Substitutions in a nanobody directed at a GIY-YIG domain protein

The target was a GIY-YIG domain-containing protein from Alteromonadaceae, possibly a single domain of it. The site was a largely helical surface with adjoining loops, and the binder was a 122-residue nanobody. All structures and effects on binding were computed, and none was tested experimentally.

Target sequence: MAQSITANAGSTHQGSINTQWYLYLIENKLGQLYTGITTEPKRRIAQHRGELKGGAKALKGKSPLVFRAVFEVANKSEASKLEYAVKKMSRLQKDNIINKGQLNELPCIKSQFDV

Starting nanobody sequence: QVQLVESGGGLVQAGGSLRLSCAASGRLSDIIFLGWFRQAPGKERDIVAAISLNDGDTYYADSVKGRFTISRDNAKNTVYLQMNSLKPEDTAVYYCNAASLNLDTNKITFSWGQGTQVTVSS

Predicted complex (target, then binder):
Amino acid sequence: MAQSITANAGSTHQGSINTQWYLYLIENKLGQLYTGITTEPKRRIAQHRGELKGGAKALKGKSPLVFRAVFEVANKSEASKLEYAVKKMSRLQKDNIINKGQLNELPCIKSQFDV
Amino acid sequence: QVQLVESGGGLVQAGGSLRLSCAASGRLSDIIFLGWFRQAPGKERDIVAAISLNDGDTYYADSVKGRFTISRDNAKNTVYLQMNSLKPEDTAVYYCNAASLNLDTNKITFSWGQGTQVTVSS
Repeated sequence: MAQSITANAGSTHQGSINTQWYLYLIENKLGQLYTGITTEPKRRIAQHRGELKGGAKALKGKSPLVFRAVFEVANKSEASKLEYAVKKMSRLQKDNIINKGQLNELPCIKSQFDV
Repeated sequence: QVQLVESGGGLVQAGGSLRLSCAASGRLSDIIFLGWFRQAPGKERDIVAAISLNDGDTYYADSVKGRFTISRDNAKNTVYLQMNSLKPEDTAVYYCNAASLNLDTNKITFSWGQGTQVTVSS
């Protein structure tokens, strides 16, 4: 059995219908927050850390990077709207989301990505 | 509880200009951003431009950069979208939008106007 079939049941080959979207906040070494969305938080932070290609320019050379919040979002459309709203928040507003682990009624799953 | 009223839509020839206005009222202190979205027939509602109330930063979709300008008048609680060099592809219903954050619940609420039609003839 090929590893791609067993390693990512539905996520790599299924397309958007079954794809789980996440909204995340990453803190860099300077204490600055970066907001993004992804279907694979562990892979995305590895990209930002320079371990894989495709990380954001804003995070380049700013390791260590740590998730401060990760929320499950129902679909890409909602994730994109929330990403935009969170990006426009003040630092105080983002800190409140992080400290309470709360954004709307979204499930917070940061602990699944604490490494 | 934000109310948004758009105006300024209409029919214009390609290459022309229009200026949309959006008057905001109600609970304005919680607003993160004010912006414009548009929806063409058969398409999803997409962001066009936004302005942050926290720091005044603006955002523009790639398709409108250099042609559209978002601005606000704080004294009148009004946001404007100046649309220059209009193309037939800009034909859509344009919606004013506000995103508000309740700091006690961390709930984001999106408020929408009723929309104003912009039609760009070739």

Residues were numbered sequentially along each chain, not by an antibody scheme. Substitutions always refer to the binder, and each candidate was compared with the working design, the best found up to that point.

Predicted binding by the S52R/L101V/F110Q variant trailed far behind that of the starting design. Binder S52 in CDR2 had grazed target K88, while in CDR3, L101 had rested against target M89 and Q93, and F110 against K81. The variant could not be placed reliably. Arginine near a lysine and the loss of nonpolar surface were both plausible, but inseparable, causes.

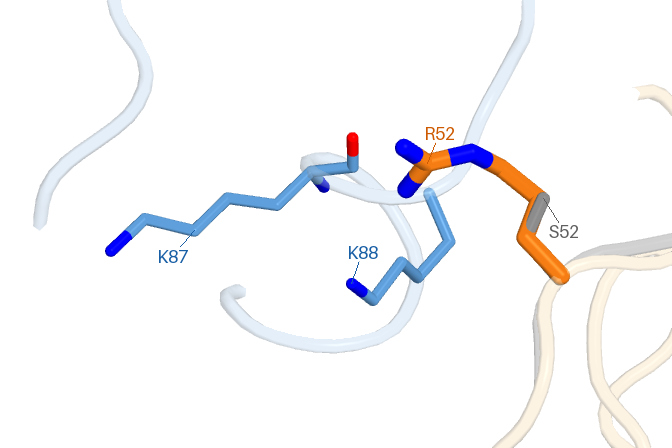
S52R laid onto the earlier pose near target K87 and K88, with the old side chain gray, the new one orange and target residues blue. Throughout, dashed lines are the polar contacts of just the one model drawn; a bond that most other predictions lack is treated as absent in the text.

For I32Q/N106L, the prediction was weaker binding. Binder I32 in CDR1 had contacted target K88 and M89, which glutamine only skimmed. Binder N106 in CDR3 had hydrogen-bonded to target N96, Q102 and N104, whereas leucine made only packing contacts with Q93 and N96. The pose shifted, and either mismatch in polarity could have contributed.

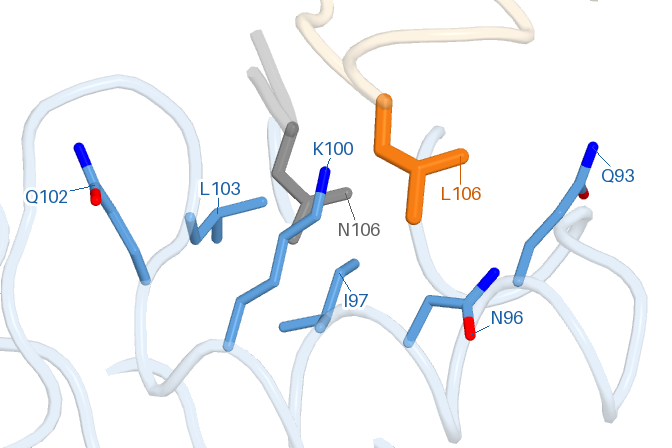
N106L with target Q93, N96, I97, K100, Q102 and L103.

The binder bearing S52G/K107Y was predicted to outperform the working design and replaced it. In CDR3, tyrosine lay against target N104 and E105, which lysine had scarcely reached, while glycine lightly touched target Y84 and K88. As the pose shifted, binder D55 gained a salt bridge to target K88, binder F37 met target K81, and binder I32 moved from target K88 and M89 to A85. Both the added ring and the room left by glycine may have helped.

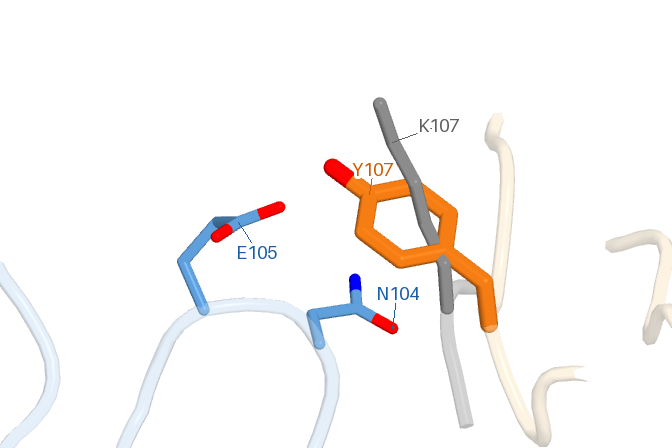
K107Y with target N104 and E105.

Under F33L, the modelled interface became neither stronger nor weaker, and phenylalanine was retained. At this CDR1 position, leucine kept the contact with target Y84 but lost that with A85, suggesting that a smaller hydrophobic side chain could suffice.

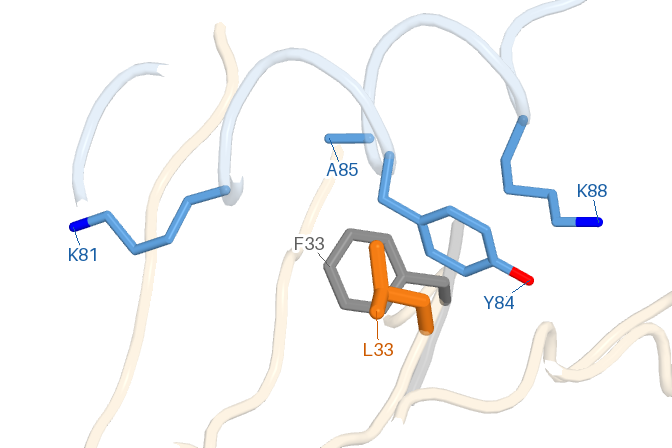
F33L with target K81, Y84, A85 and K88.

In the Y107P variant, interaction with the target was predicted to be strongly disfavoured, and no dependable pose emerged. Proline removed the ring that had met target N104 and E105. It may also have distorted CDR3 beside binder I108, whose backbone had bonded to target N104 in the starting design.

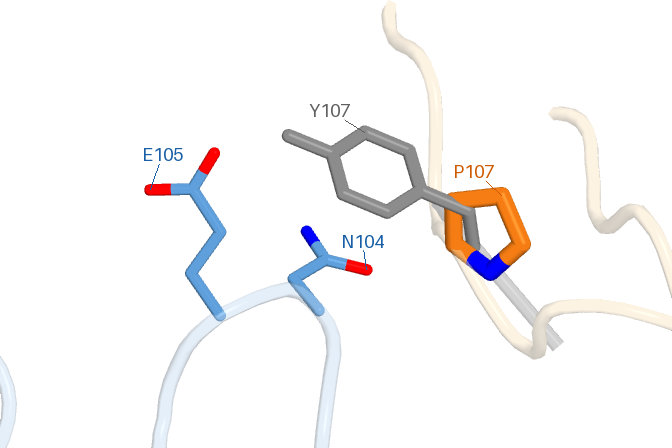
Y107P with target N104 and E105.

Once A50W was introduced, the computed interaction weakened. Alanine in CDR2 had sat against target Y84. Tryptophan reached both Y84 and K88, but binder framework residue W112 lost contact with target K81, so the added bulk may have disturbed the fit elsewhere.

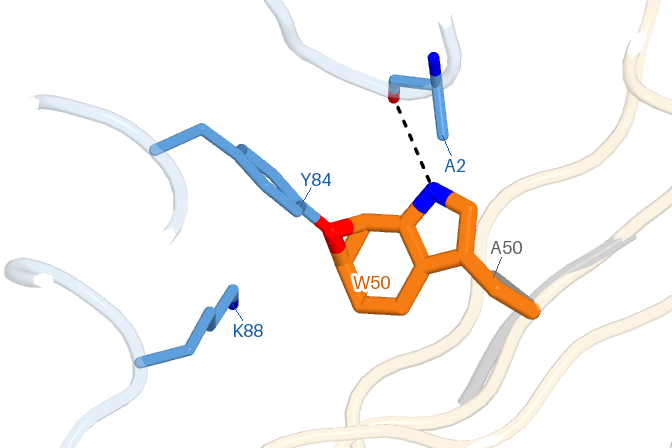
A50W with target A2, Y84 and K88, the old binder laid onto the new pose.

Predicted binding by the I32E/Y59V variant fell far below that of the working design. Glutamate lost isoleucine's contact with target A85 and found no lasting partner, while valine in CDR2 still met target Y84. A charge beside a nonpolar patch and reduced cover of Y84 were both possible costs.

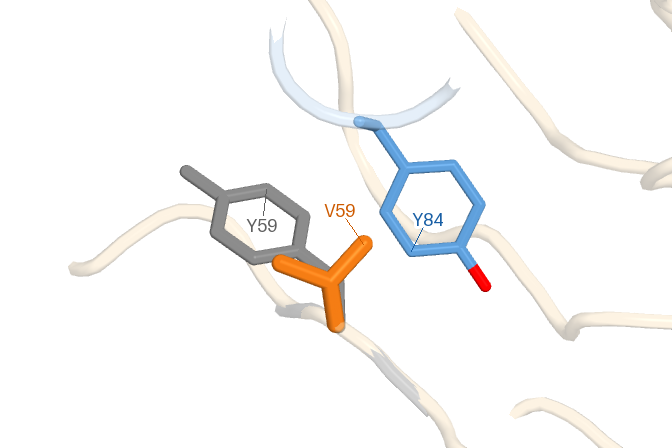
Y59V with target Y84, the old binder laid onto the new pose.

For I32L, the prediction was stronger binding, and the substitution was carried forward. Leucine kept the contact with target A85 and added K88, although binder I108 lost target M89. Branching farther from the backbone probably suited this surface while preserving its hydrophobic cover.

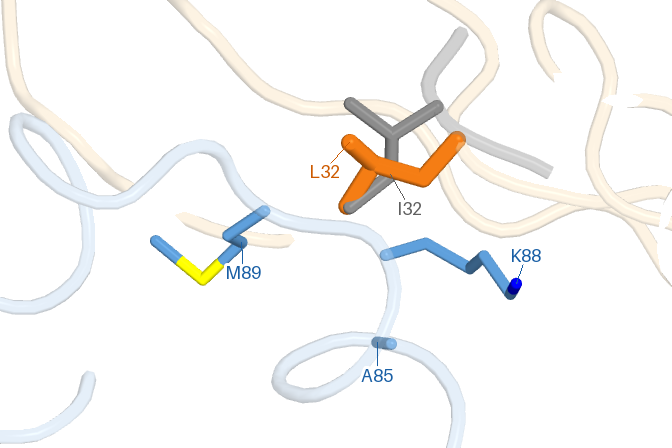
I32L with target A85, K88 and M89.

The binder bearing F33Y outperformed the working design in the model and succeeded it. Tyrosine contacted target Y84 and A85, just as phenylalanine had. Elsewhere, binder N106 gained contact with target N96 and binder F110 lost target A85. These contacts did not clearly explain the gain.

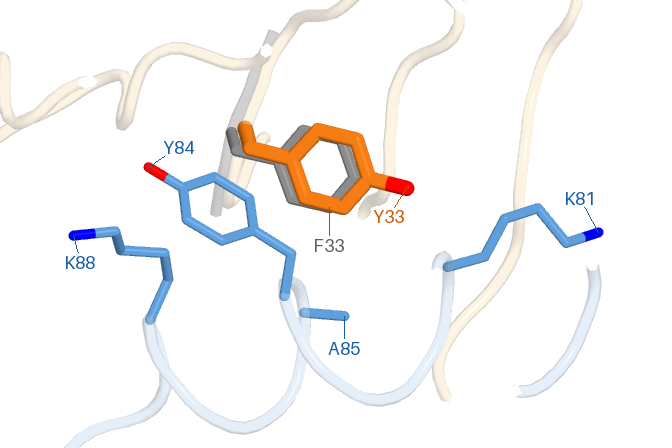
F33Y with target K81, Y84, A85 and K88.

Under N102D, the predicted interface strength stayed about the same, and the change was not kept. Neither side chain at this CDR3 position engaged the target consistently, which probably left the added charge with little to act on.

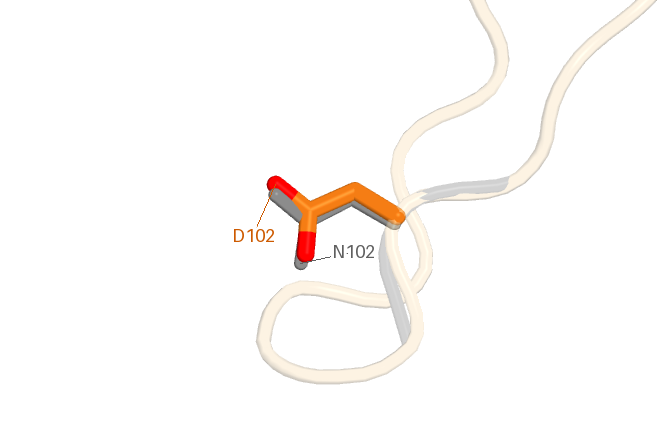
N102D, with no target residue close enough to be drawn.

In the D55N variant, the modelled interaction was heavily disfavoured. Aspartate in CDR2 had lain against target K88 and formed a salt bridge with it, whereas asparagine only brushed it. Because the two side chains are similar in size, the loss pointed to the importance of the charge.

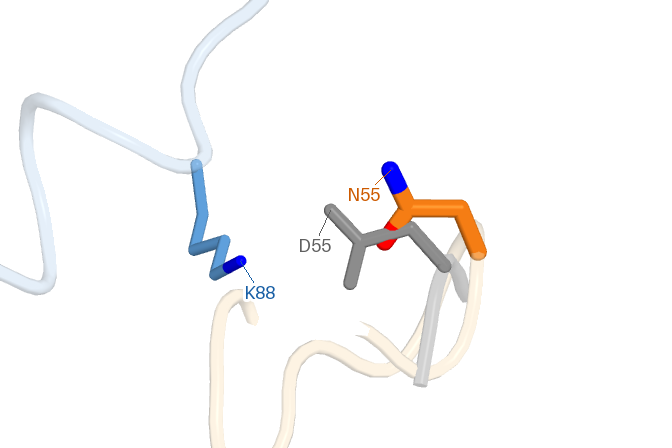
D55N with target K88.

Once Y33S/N97D/I108A was introduced, the predicted interaction weakened sharply, leaving no reliable pose. Binder Y33 had covered target Y84 and A85, binder I108 had contacted target A85, and binder N97 in CDR3 had grazed target K81. Shrinking two side chains around A85 was a likely cause, although no substitution was isolated.

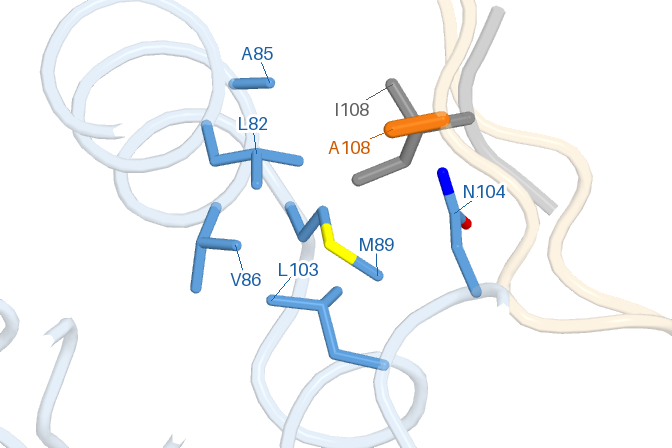
I108A laid onto the earlier pose, with target L82, A85, V86, M89, L103 and N104.

Computed binding by the G52E/D55E variant lagged far behind that of the working design. Binder G52 had by then formed a backbone hydrogen bond to target Y84, and glutamate traded it for contact with K88. Binder E55 lost the K88 salt bridge despite retaining the charge, and binder L32 lost a contact with target M89. Either crowding at position 52 or excess length at 55 could have displaced the ion pair.

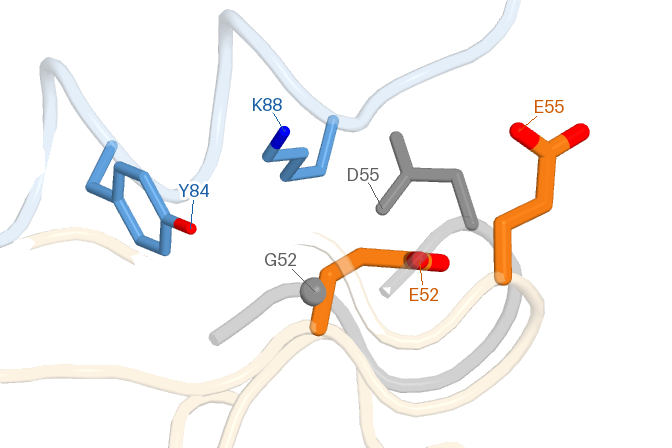
G52E/D55E with target Y84 and K88.

For I108W, the prediction was much weaker binding, with no trustworthy pose. Isoleucine had fitted against target A85 while its backbone bonded to target N104. The indole was probably too large for this space between helix and loop.

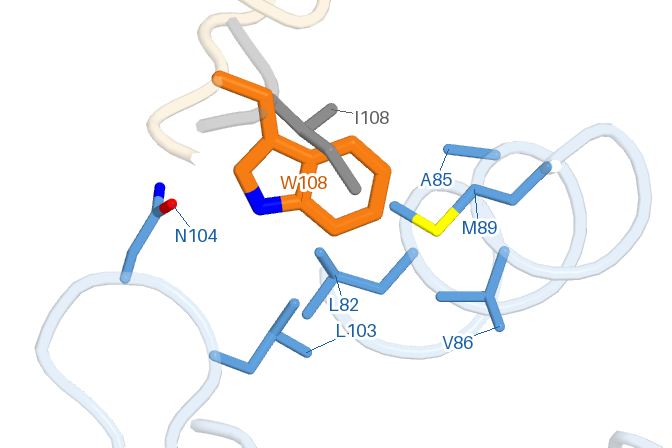
I108W with target L82, A85, V86, M89, L103 and N104.

The binder bearing Y33K was predicted to underperform the working design by a wide margin and could not be positioned with confidence. Lysine put a positive charge where a ring had covered target Y84 and A85, near target K81 and K88. Together with the tolerance of leucine, this suggested a need for an uncharged, largely hydrophobic side chain.

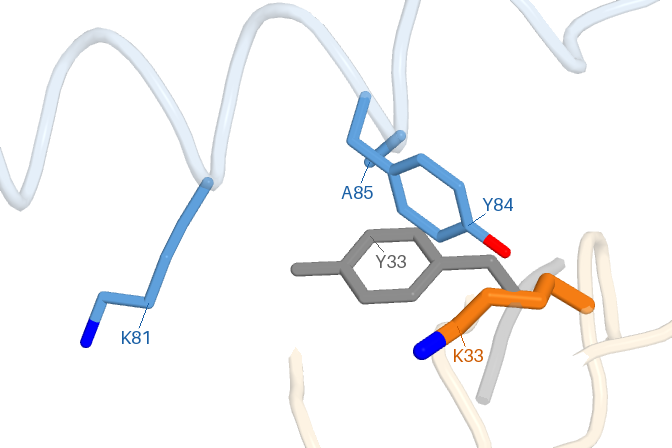
Y33K with target K81, Y84 and A85.

Under N54S/L101V/L103S, the modelled interface became stronger, and all three substitutions were adopted. Binder position 54 in CDR2 had no persistent contact before or after. In CDR3, V101 only skimmed target M89 and Q93, which leucine had covered, and S103 lost a faint contact with Q93. Meanwhile, binder N106 settled against target Q93 and binder I108 against target M89. Smaller side chains may have let the loop seat better, but no single substitution could be credited.

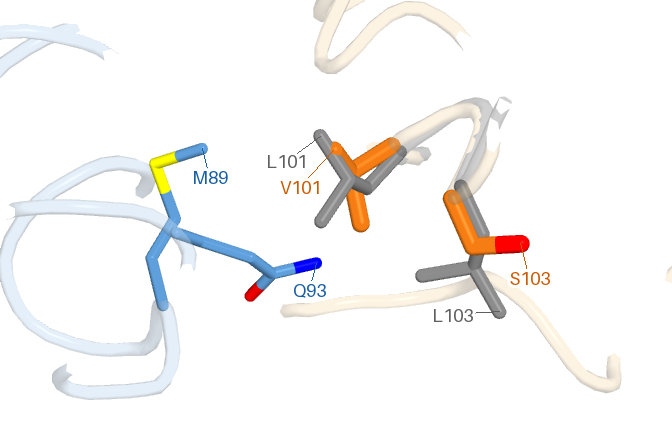
L101V/L103S with target M89 and Q93.

In the N97Y variant, the predicted interaction was essentially unaffected, and asparagine was retained. Tyrosine made fuller contact with target K81 and binder I108 gained target L82, but binder R45 lost its backbone hydrogen bond to target S77. These changes may have offset one another.

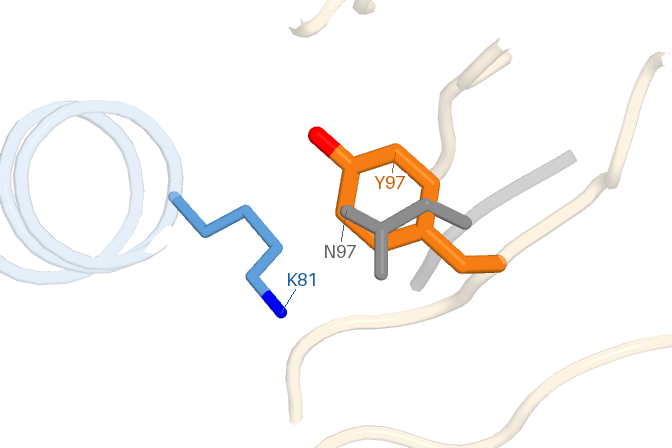
N97Y with target K81.

The best design overall carried I32L/F33Y/S52G/N54S/L101V/L103S/K107Y. It had a confidently modelled interface and was predicted to bind far better than the starting nanobody.

Final nanobody sequence: QVQLVESGGGLVQAGGSLRLSCAASGRLSDILYLGWFRQAPGKERDIVAAIGLSDGDTYYADSVKGRFTISRDNAKNTVYLQMNSLKPEDTAVYYCNAASVNSDTNYITFSWGQGTQVTVSS

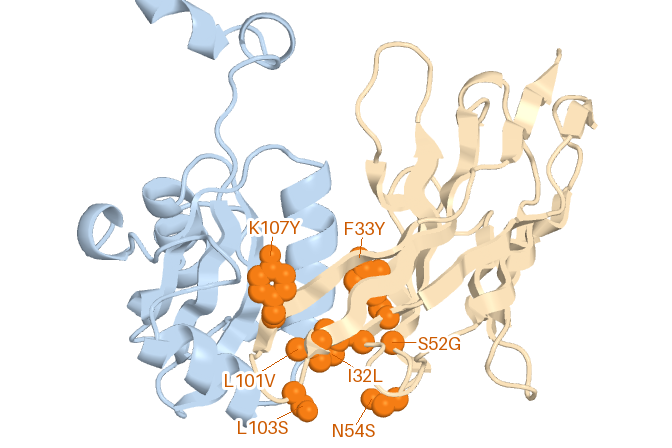
The final complex, with the target pale blue, the binder pale orange and the side chains that differ from the start as orange spheres.

Overall, the predictions favoured hydrophobic cover of target Y84, A85 and M89, flanked by polar contacts. On the binder, this meant leucine at 32, tyrosine at 33, alanine at 50 and isoleucine at 108. Target K88 called for aspartate at binder position 55, joined in the final model by a salt bridge from binder D57. Glycine at 52 and tyrosine at 107 were favoured as a pair, the latter contacting target N104 and hydrogen-bonding to E105. Binder N106 bonded to target Q93 and N96, binder Y59 lay against target Y84, and binder F37, F110 and W112 met target K81, although their individual contributions were not isolated. Smaller residues at binder positions 54, 101 and 103 were favoured as a group.

The predictions argued against tryptophan at binder position 50 or 108, lysine at 33, proline at 107 and loss of the charge at 55. Polar residues at 32 and long, charged residues at 52 also fared poorly, though only in combination with other substitutions.